# Minibinder design against a MerR family transcriptional regulator

The target is a MerR family transcriptional regulator from Pseudomonadota.

Target sequence, possibly a single domain: MQIGEISQRCGITVRMLRFYEAEGLLQPHRTGSGYRDYSEADLEEAKRIKQLADAGLTVEAMHDLLPCIISPKPTFHPCDRLRARLEGEVAKLDQRLADMERSRSQIVGYLADLPVDTLVPMSQD

Starting binder: MSAEELYREAERLARKYGDEEAAEFLRNVWRWYARRIERGFGFQAGRAADFLRSFIAQIRRRYEQ

Co-folded model of the target and the binder:
Amino acid sequence: MQIGEISQRCGITVRMLRFYEAEGLLQPHRTGSGYRDYSEADLEEAKRIKQLADAGLTVEAMHDLLPCIISPKPTFHPCDRLRARLEGEVAKLDQRLADMERSRSQIVGYLADLPVDTLVPMSQD
Amino acid sequence: MSAEELYREAERLARKYGDEEAAEFLRNVWRWYARRIERGFGFQAGRAADFLRSFIAQIRRRYEQ
């Protein structure tokens, strides 16, 4: 498939697909005329990149993770490096969850301070 | 050792201990790296070597204690 089709099917823009190729994360074949020809395997790898990007992983983290998670049975022999990377990414996600919960609690507090009747103003500190 | 030499040593160890799942996983990971190194992404050779050294150490800890 060409770059426009894989872009629609994996939810990655054409610009970002080219960027991931330049980073060595994607390796599409080239036709005789030089156009990119993406396989179904390329689509599956692109979908994994999309998942990692949506989770907030850097390209540097993807370089460590993709070789291990594209295996047909990736759960059998995680190396110490893979484990350390995954633990680090979980810690980053835990921090983001804590930040989001803090923001949510602040907004909930504003809602709780709003009167049912507009004649009683809420605290403005 | 080069990344390819490390791969062959890791593969030898996995086969020595009869760990076919480790051997299959190793081949898939090496295929990912080798394709990129062949296409001119030479920085991946260092990443592959680091992974393979860690994997060799993990195989030895699992089977040589």

All structures and binding changes here are computed predictions, not measurements.

## Arginines on binder helix 3

Trial 1 makes the edit R62W in the starting binder, the initial working design, whose Arg62 only grazes target Phe76. According to the structural model, R62W decreases binding to the target. The variant has no reliable pose, and so faint an original contact does little to explain the loss.

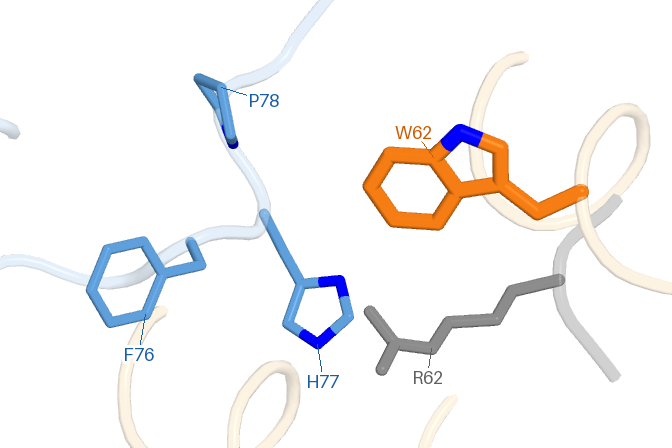
R62W, with the old side chain in gray, the new one in orange and target Phe76, His77 and Pro78 in blue. Each close-up shows one of several predicted models, with close polar atoms joined by dashes; the discussion ignores those that don't recur across predictions.

Trial 2 tests R47P. Binder Arg47 forms salt bridges with target Glu60 and Asp64, rests against His63 and sits near the like charge of Arg81. With this variant, binding is expected to fall far below that of the working design. No dependable pose emerges, but proline cannot form salt bridges and, lacking a backbone NH, probably distorts helix 3.

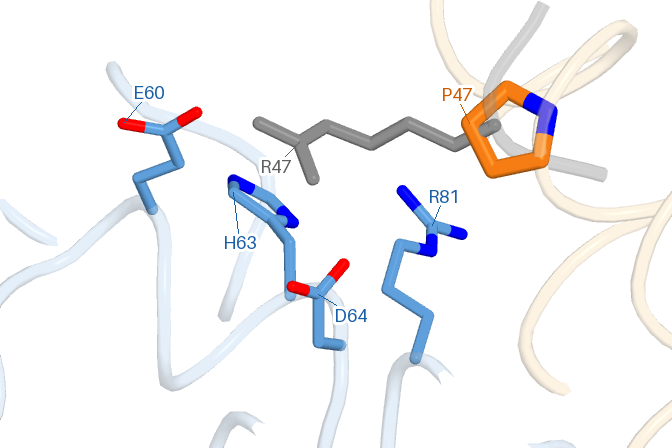
R47P beside target Glu60, His63, Asp64 and Arg81.

Trial 3 replaces the same salt-bridging arginine through R47E. Predicted affinity for the target worsens sharply. The pose is uncertain, though glutamate would plausibly be repelled by target Glu60 and Asp64.

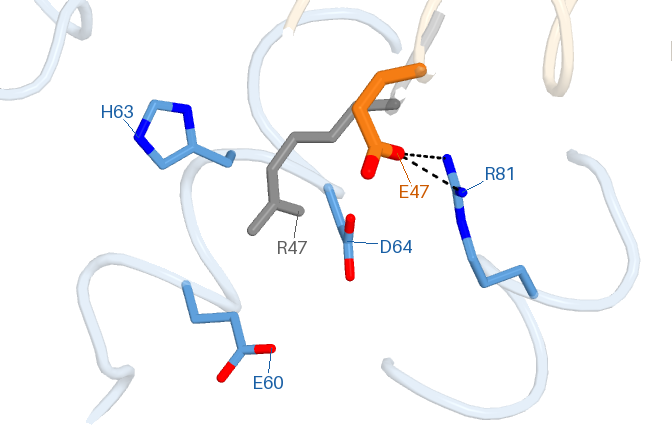
R47E beside target Glu60, His63, Asp64 and Arg81.

## Binder helices 2 and 3 and their connecting loop

Trial 4 makes E21M on helix 2, where binder Glu21 has no consistent contact with the target. The E21M variant shows much poorer predicted binding. It cannot be placed with confidence, and the starting contacts do not explain the drop.

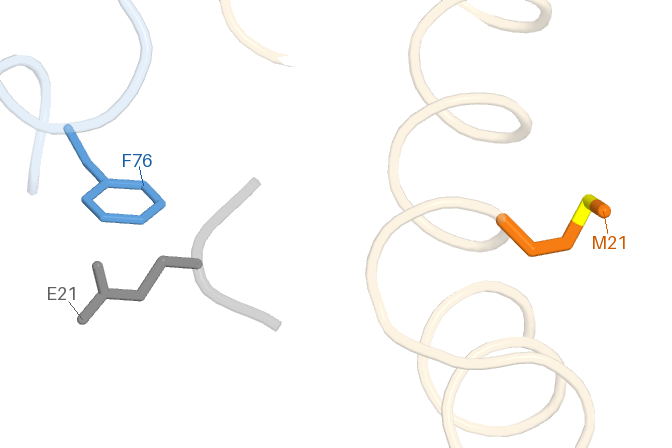
E21M, overlaid on the earlier design's pose, near target Phe76.

Trial 5 combines Q44N and Q58K on helix 3. Binder Gln44 hydrogen-bonds to target His63, while binder Gln58 lies against target Pro78 and hydrogen-bonds to its backbone. According to the structural model, the pair decreases binding. The new contacts are unresolved. Asparagine may be too short, or lysine a poor substitute at the backbone, but the effects cannot be separated.

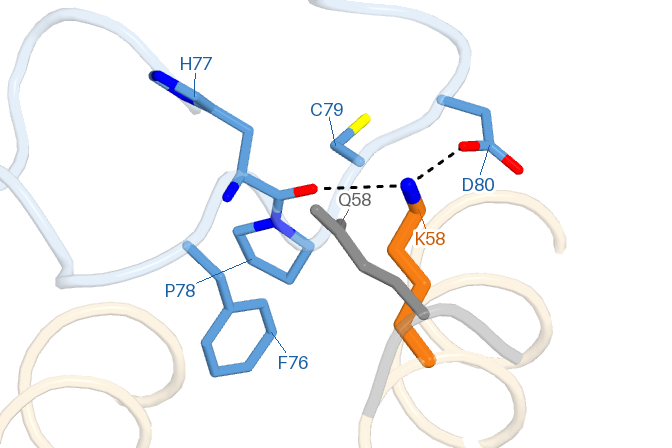
Q58K beside the target stretch from Phe76 to Asp80.

Trial 6 tests R36F on helix 2. Binder Arg36 hydrogen-bonds to the backbone of target Gly24 and Leu25, touches Gly24 and Gln27, and forms a salt bridge with Glu45. With R36F, binding is expected to decrease relative to the working design. No trustworthy pose results; the likely cost is that phenylalanine offers neither hydrogen-bond donors nor a positive charge.

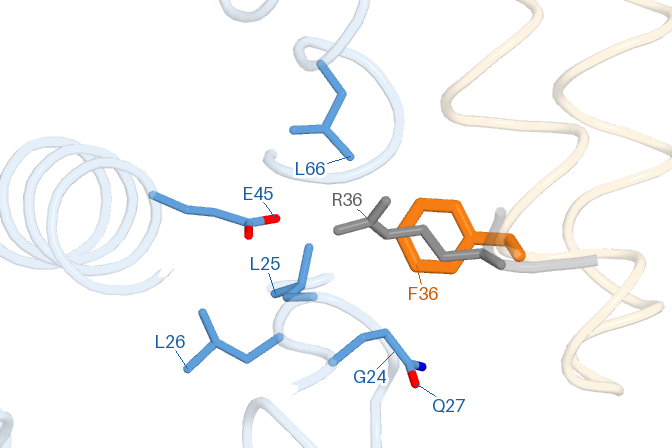
R36F among target Gly24, Leu25, Gln27 and Glu45.

Trial 7 introduces V29Y on helix 2, where binder Val29 sits against target Pro67. Computed affinity worsens greatly. The variant's placement is unclear, but tyrosine may be too bulky for a spot that fits a compact valine.

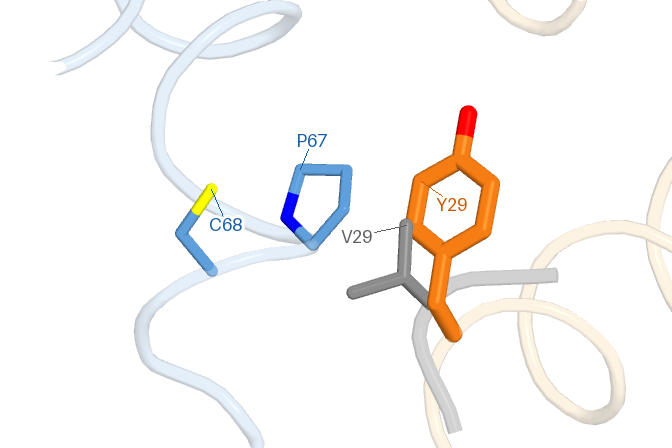
V29Y next to target Pro67 and Cys68.

Trial 8 pairs A22G with F41M. Binder Ala22, on helix 2, brushes target Phe76, and binder Phe41, in the loop, covers target Ala22, Glu23, Gly24 and Gln27. The variant shows poorer modelled binding. Its pose is unreliable. Glycine could loosen the helix and methionine could cover the patch less well than a flat ring, so either edit may be responsible.

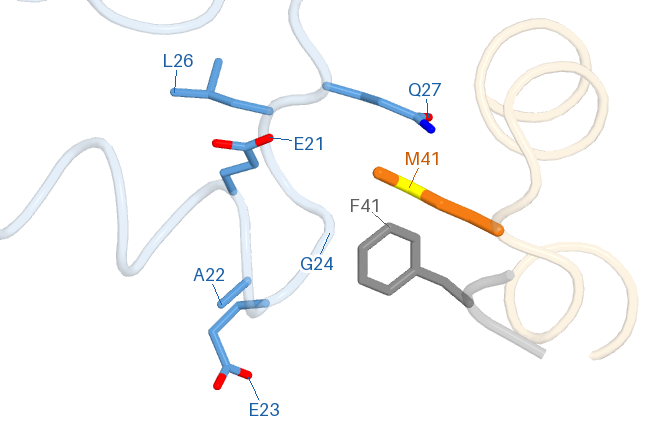
F41M beside target Ala22, Glu23, Gly24 and Gln27.

Trial 9 makes R62Y at the binder arginine that skims target Phe76. According to the structural model, R62Y decreases binding. There is no firm pose to interpret. Both aromatics tried here fare worse than arginine, for reasons the contacts leave open.

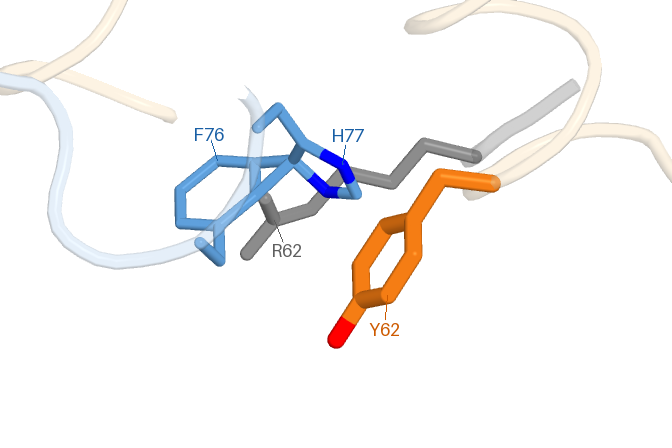
R62Y near target Phe76 and His77.

Trial 10 tests Y33I on helix 2. Binder Tyr33 lies against target Pro67 and hydrogen-bonds to Arg81. Binding is expected to decrease steeply relative to the working design. The new contacts are uncertain, but isolefor-ring substitution removes both a flat surface suited to proline and a hydrogen-bonding hydroxyl, and either could matter.

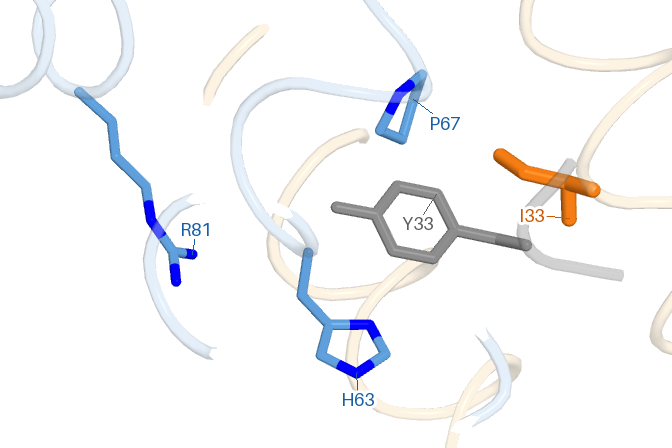
Y33I with target His63, Pro67 and Arg81.

Trial 11 combines Y33L and R36L, replacing the binder tyrosine that meets target Pro67 and Arg81 and the arginine that pairs with target Glu45 and nearby backbone. Predicted affinity worsens by a wide margin. No clear pose is found. Leucine cannot reproduce either side chain's polar bonds, a likely cost consistent with trials 6 and 10, though each edit's share is unknown.

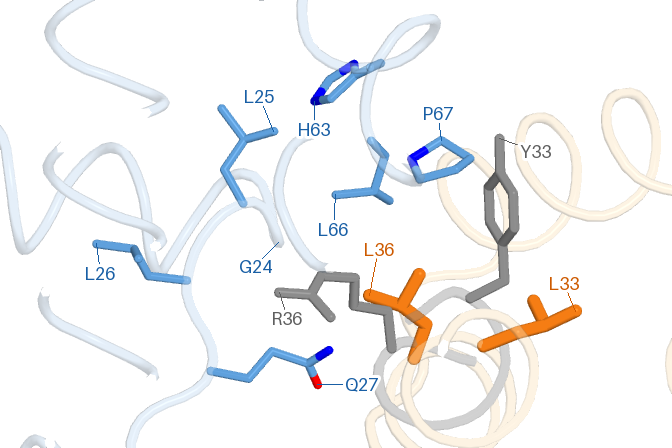
Y33L and R36L with target Gly24, Leu25, Gln27, His63 and Pro67.

## Binder helix 3 facing target His63 and Asp64

Trial 12 makes Q44K at the binder glutamine that hydrogen-bonds to target His63. The Q44K variant shows poorer computed binding. Its contacts cannot be assigned; perhaps a flexible, charged side chain is a poor neighbour for the histidine. The starting binder remains the working design.

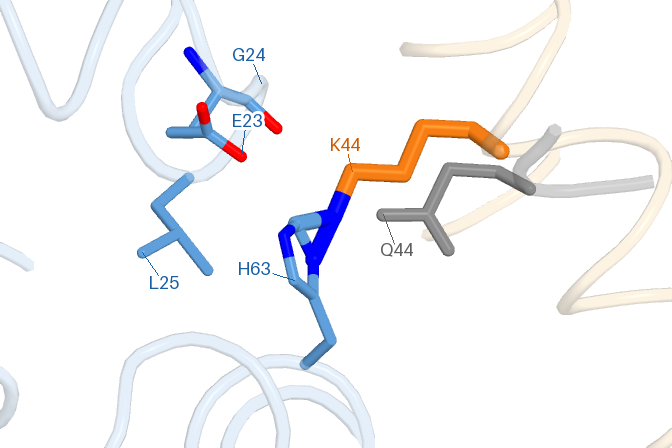
Q44K near target Glu23, Gly24, Leu25 and His63.

Trial 13 combines Q44F and R47Y. Both original binder residues contact target His63, and the arginine also pairs with target Glu60 and Asp64 while lying near Arg81. According to the structural model, the pair greatly increases binding, and both edits enter the working design.

Binder Phe44 now lies against target Gly24 and His63, and binder Tyr47 against target His63 and Asp64. Binder Tyr33 also gains hydrogen bonds to the backbone of target His63 and Asp64. The rings probably bury more surface around the histidine, and removing the arginine may ease repulsion from target Arg81. This trial alone cannot divide the credit.

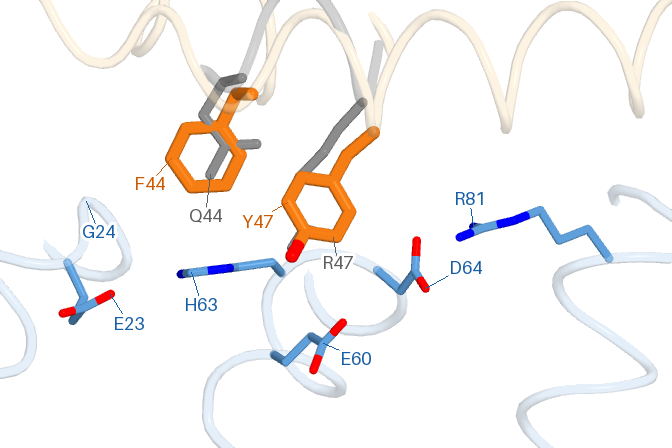
Q44F and R47Y with target Gly24, Glu60, His63, Asp64 and Arg81.

Trial 14 tests F51H, at a point where binder Phe51 touches target Cys68. With this variant, binding is expected to increase relative to the working design, so F51H is carried forward. Binder His51 hydrogen-bonds to both the side chain and backbone of target Asp64 and rests against Arg81, while binder Arg62 settles onto target Phe76. Histidine likely suits this partly polar site because it keeps a flat ring and adds nitrogens that can hydrogen-bond.

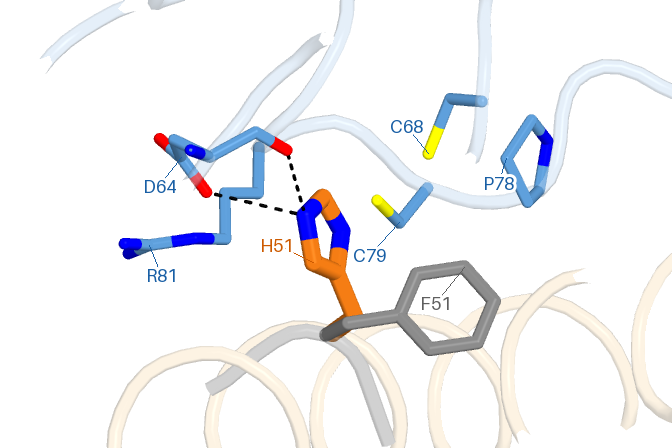
F51H among target Asp64, Cys68, Cys79 and Arg81.

Trial 15 introduces F43H, where binder Phe43 leans on target His63. Modelled affinity worsens, and the edit is dropped. Binder His43 instead hydrogen-bonds to the backbone of target Glu23, and binder Val29 loses touch with target Pro67. The new bond apparently fails to repay the lost packing.

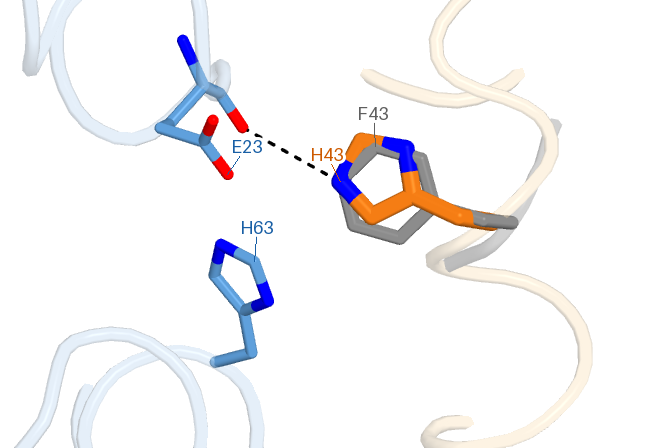
F43H with target Glu23 and His63.

## Binder helix 3 along the target from Glu60 to Arg81

Trial 16 makes F55A, where binder Phe55 presses against Pro78 in a target loop. The F55A variant shows better predicted binding and becomes the working design.

Binder Ala55 still touches target Pro78 and adds a hydrogen bond between their backbones. Binder Ala22, Leu26 and Ile59 also close around that proline, although binder Ala22 leaves target Phe76 and binder Gln58 leaves target Cys79. Removing the bulky ring probably lets the target loop sit deeper between helices 2 and 3.

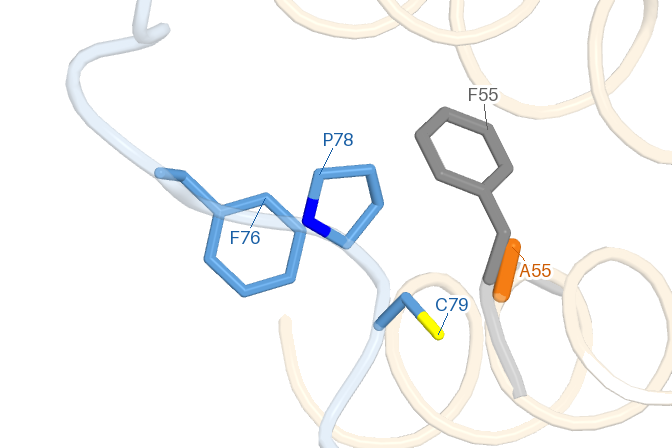
F55A beside target Phe76, Pro78 and Cys79.

Trial 17 restores a starting residue with H51F. Binder His51 hydrogen-bonds to target Asp64 and by now touches Cys68, Cys79 and Arg81. According to the structural model, H51F decreases binding, so histidine stays. Binder Phe51 keeps only the contact with target Cys68, and binder Glu21 loses the packing against target Pro74 and hydrogen bonds to Thr75 that it makes in the working design. As in trial 14, the bonds to target Asp64 seem to favor histidine.

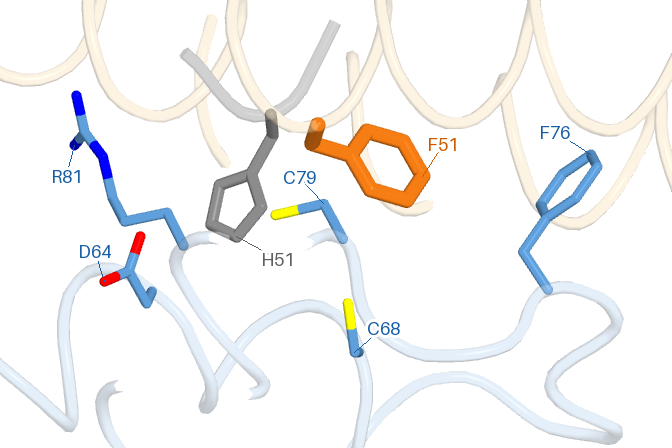
H51F among target Asp64, Cys68, Cys79 and Arg81.

Trial 18 tests S54D. Binder Ser54 hydrogen-bonds to the backbone of target Asp80 and sits against Arg81. Binding is expected to drop far below that of the working design, which keeps serine. No reliable pose is available. Despite the neighbouring arginine, aspartate may be crowded or repelled by target Asp80, and it lacks serine's hydroxyl donor.

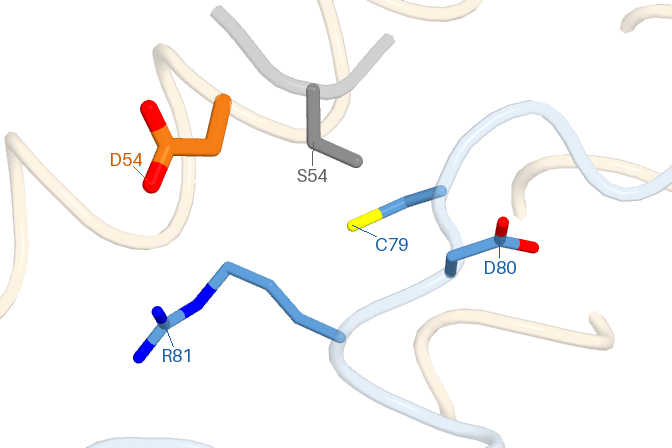
S54D, overlaid on the earlier design's pose, near target Cys79, Asp80 and Arg81.

Trial 19 restores a starting residue with Y47R, where binder Tyr47 lies across target His63 and Asp64. Predicted affinity worsens, so tyrosine stays.

Binder Arg47 regains salt bridges with target Glu60 and Asp64, hydrogen-bonds to the Glu60 backbone and touches His63, but comes near the positive charge of target Arg85. Meanwhile, binder Tyr33 loses its bond to the backbone of target Asp64, binder His51 its bond to that side chain, and binder Asp50 its salt bridge with target Arg81. Arginine appears to compete with its neighbours for the aspartate. Because binder Phe44 is unchanged, this trial isolates a predicted benefit of tyrosine.

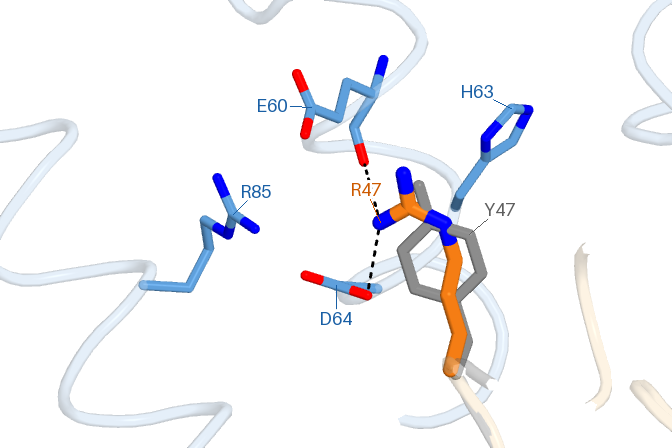
Y47R with target Glu60, His63, Asp64 and Arg85.

## The whole interface

The best design carries Q44F, R47Y, F51H and F55A. It has a confidently modelled interface and is predicted to bind far better than the starting binder.

Final binder: MSAEELYREAERLARKYGDEEAAEFLRNVWRWYARRIERGFGFFAGYAADHLRSAIAQIRRRYEQ

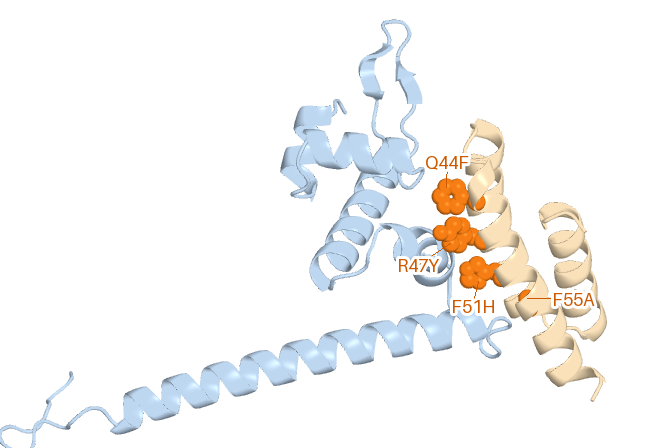
The final complex, with the target in pale blue, the binder in pale orange and side chains that differ from the start as orange spheres.

Around target His63, the predictions favor aromatic packing from binder Phe43, Phe44 and Tyr47, although Q44F is never tested alone. Target Asp64 is best served by hydrogen bonds from binder Tyr33 and His51. Near target Pro78 and Asp80, small binder side chains are favored: alanine at 55 to make room for the proline, and serine at 54 to bond to the backbone. On helix 2, the predictions favor keeping binder Val29 and Tyr33 against target Pro67, and binder Arg36 for target Glu45 and the backbone of Gly24 and Leu25.

On the binder, the predictions argue against proline, glutamate or arginine at 47, lysine at 44, histidine at 43, phenylalanine at 51, aspartate at 54, bulky rings at 29 or 55, and purely hydrophobic replacements at 33 or 36. For less clear reasons, they also disfavor methionine at 21 and tryptophan or tyrosine at 62.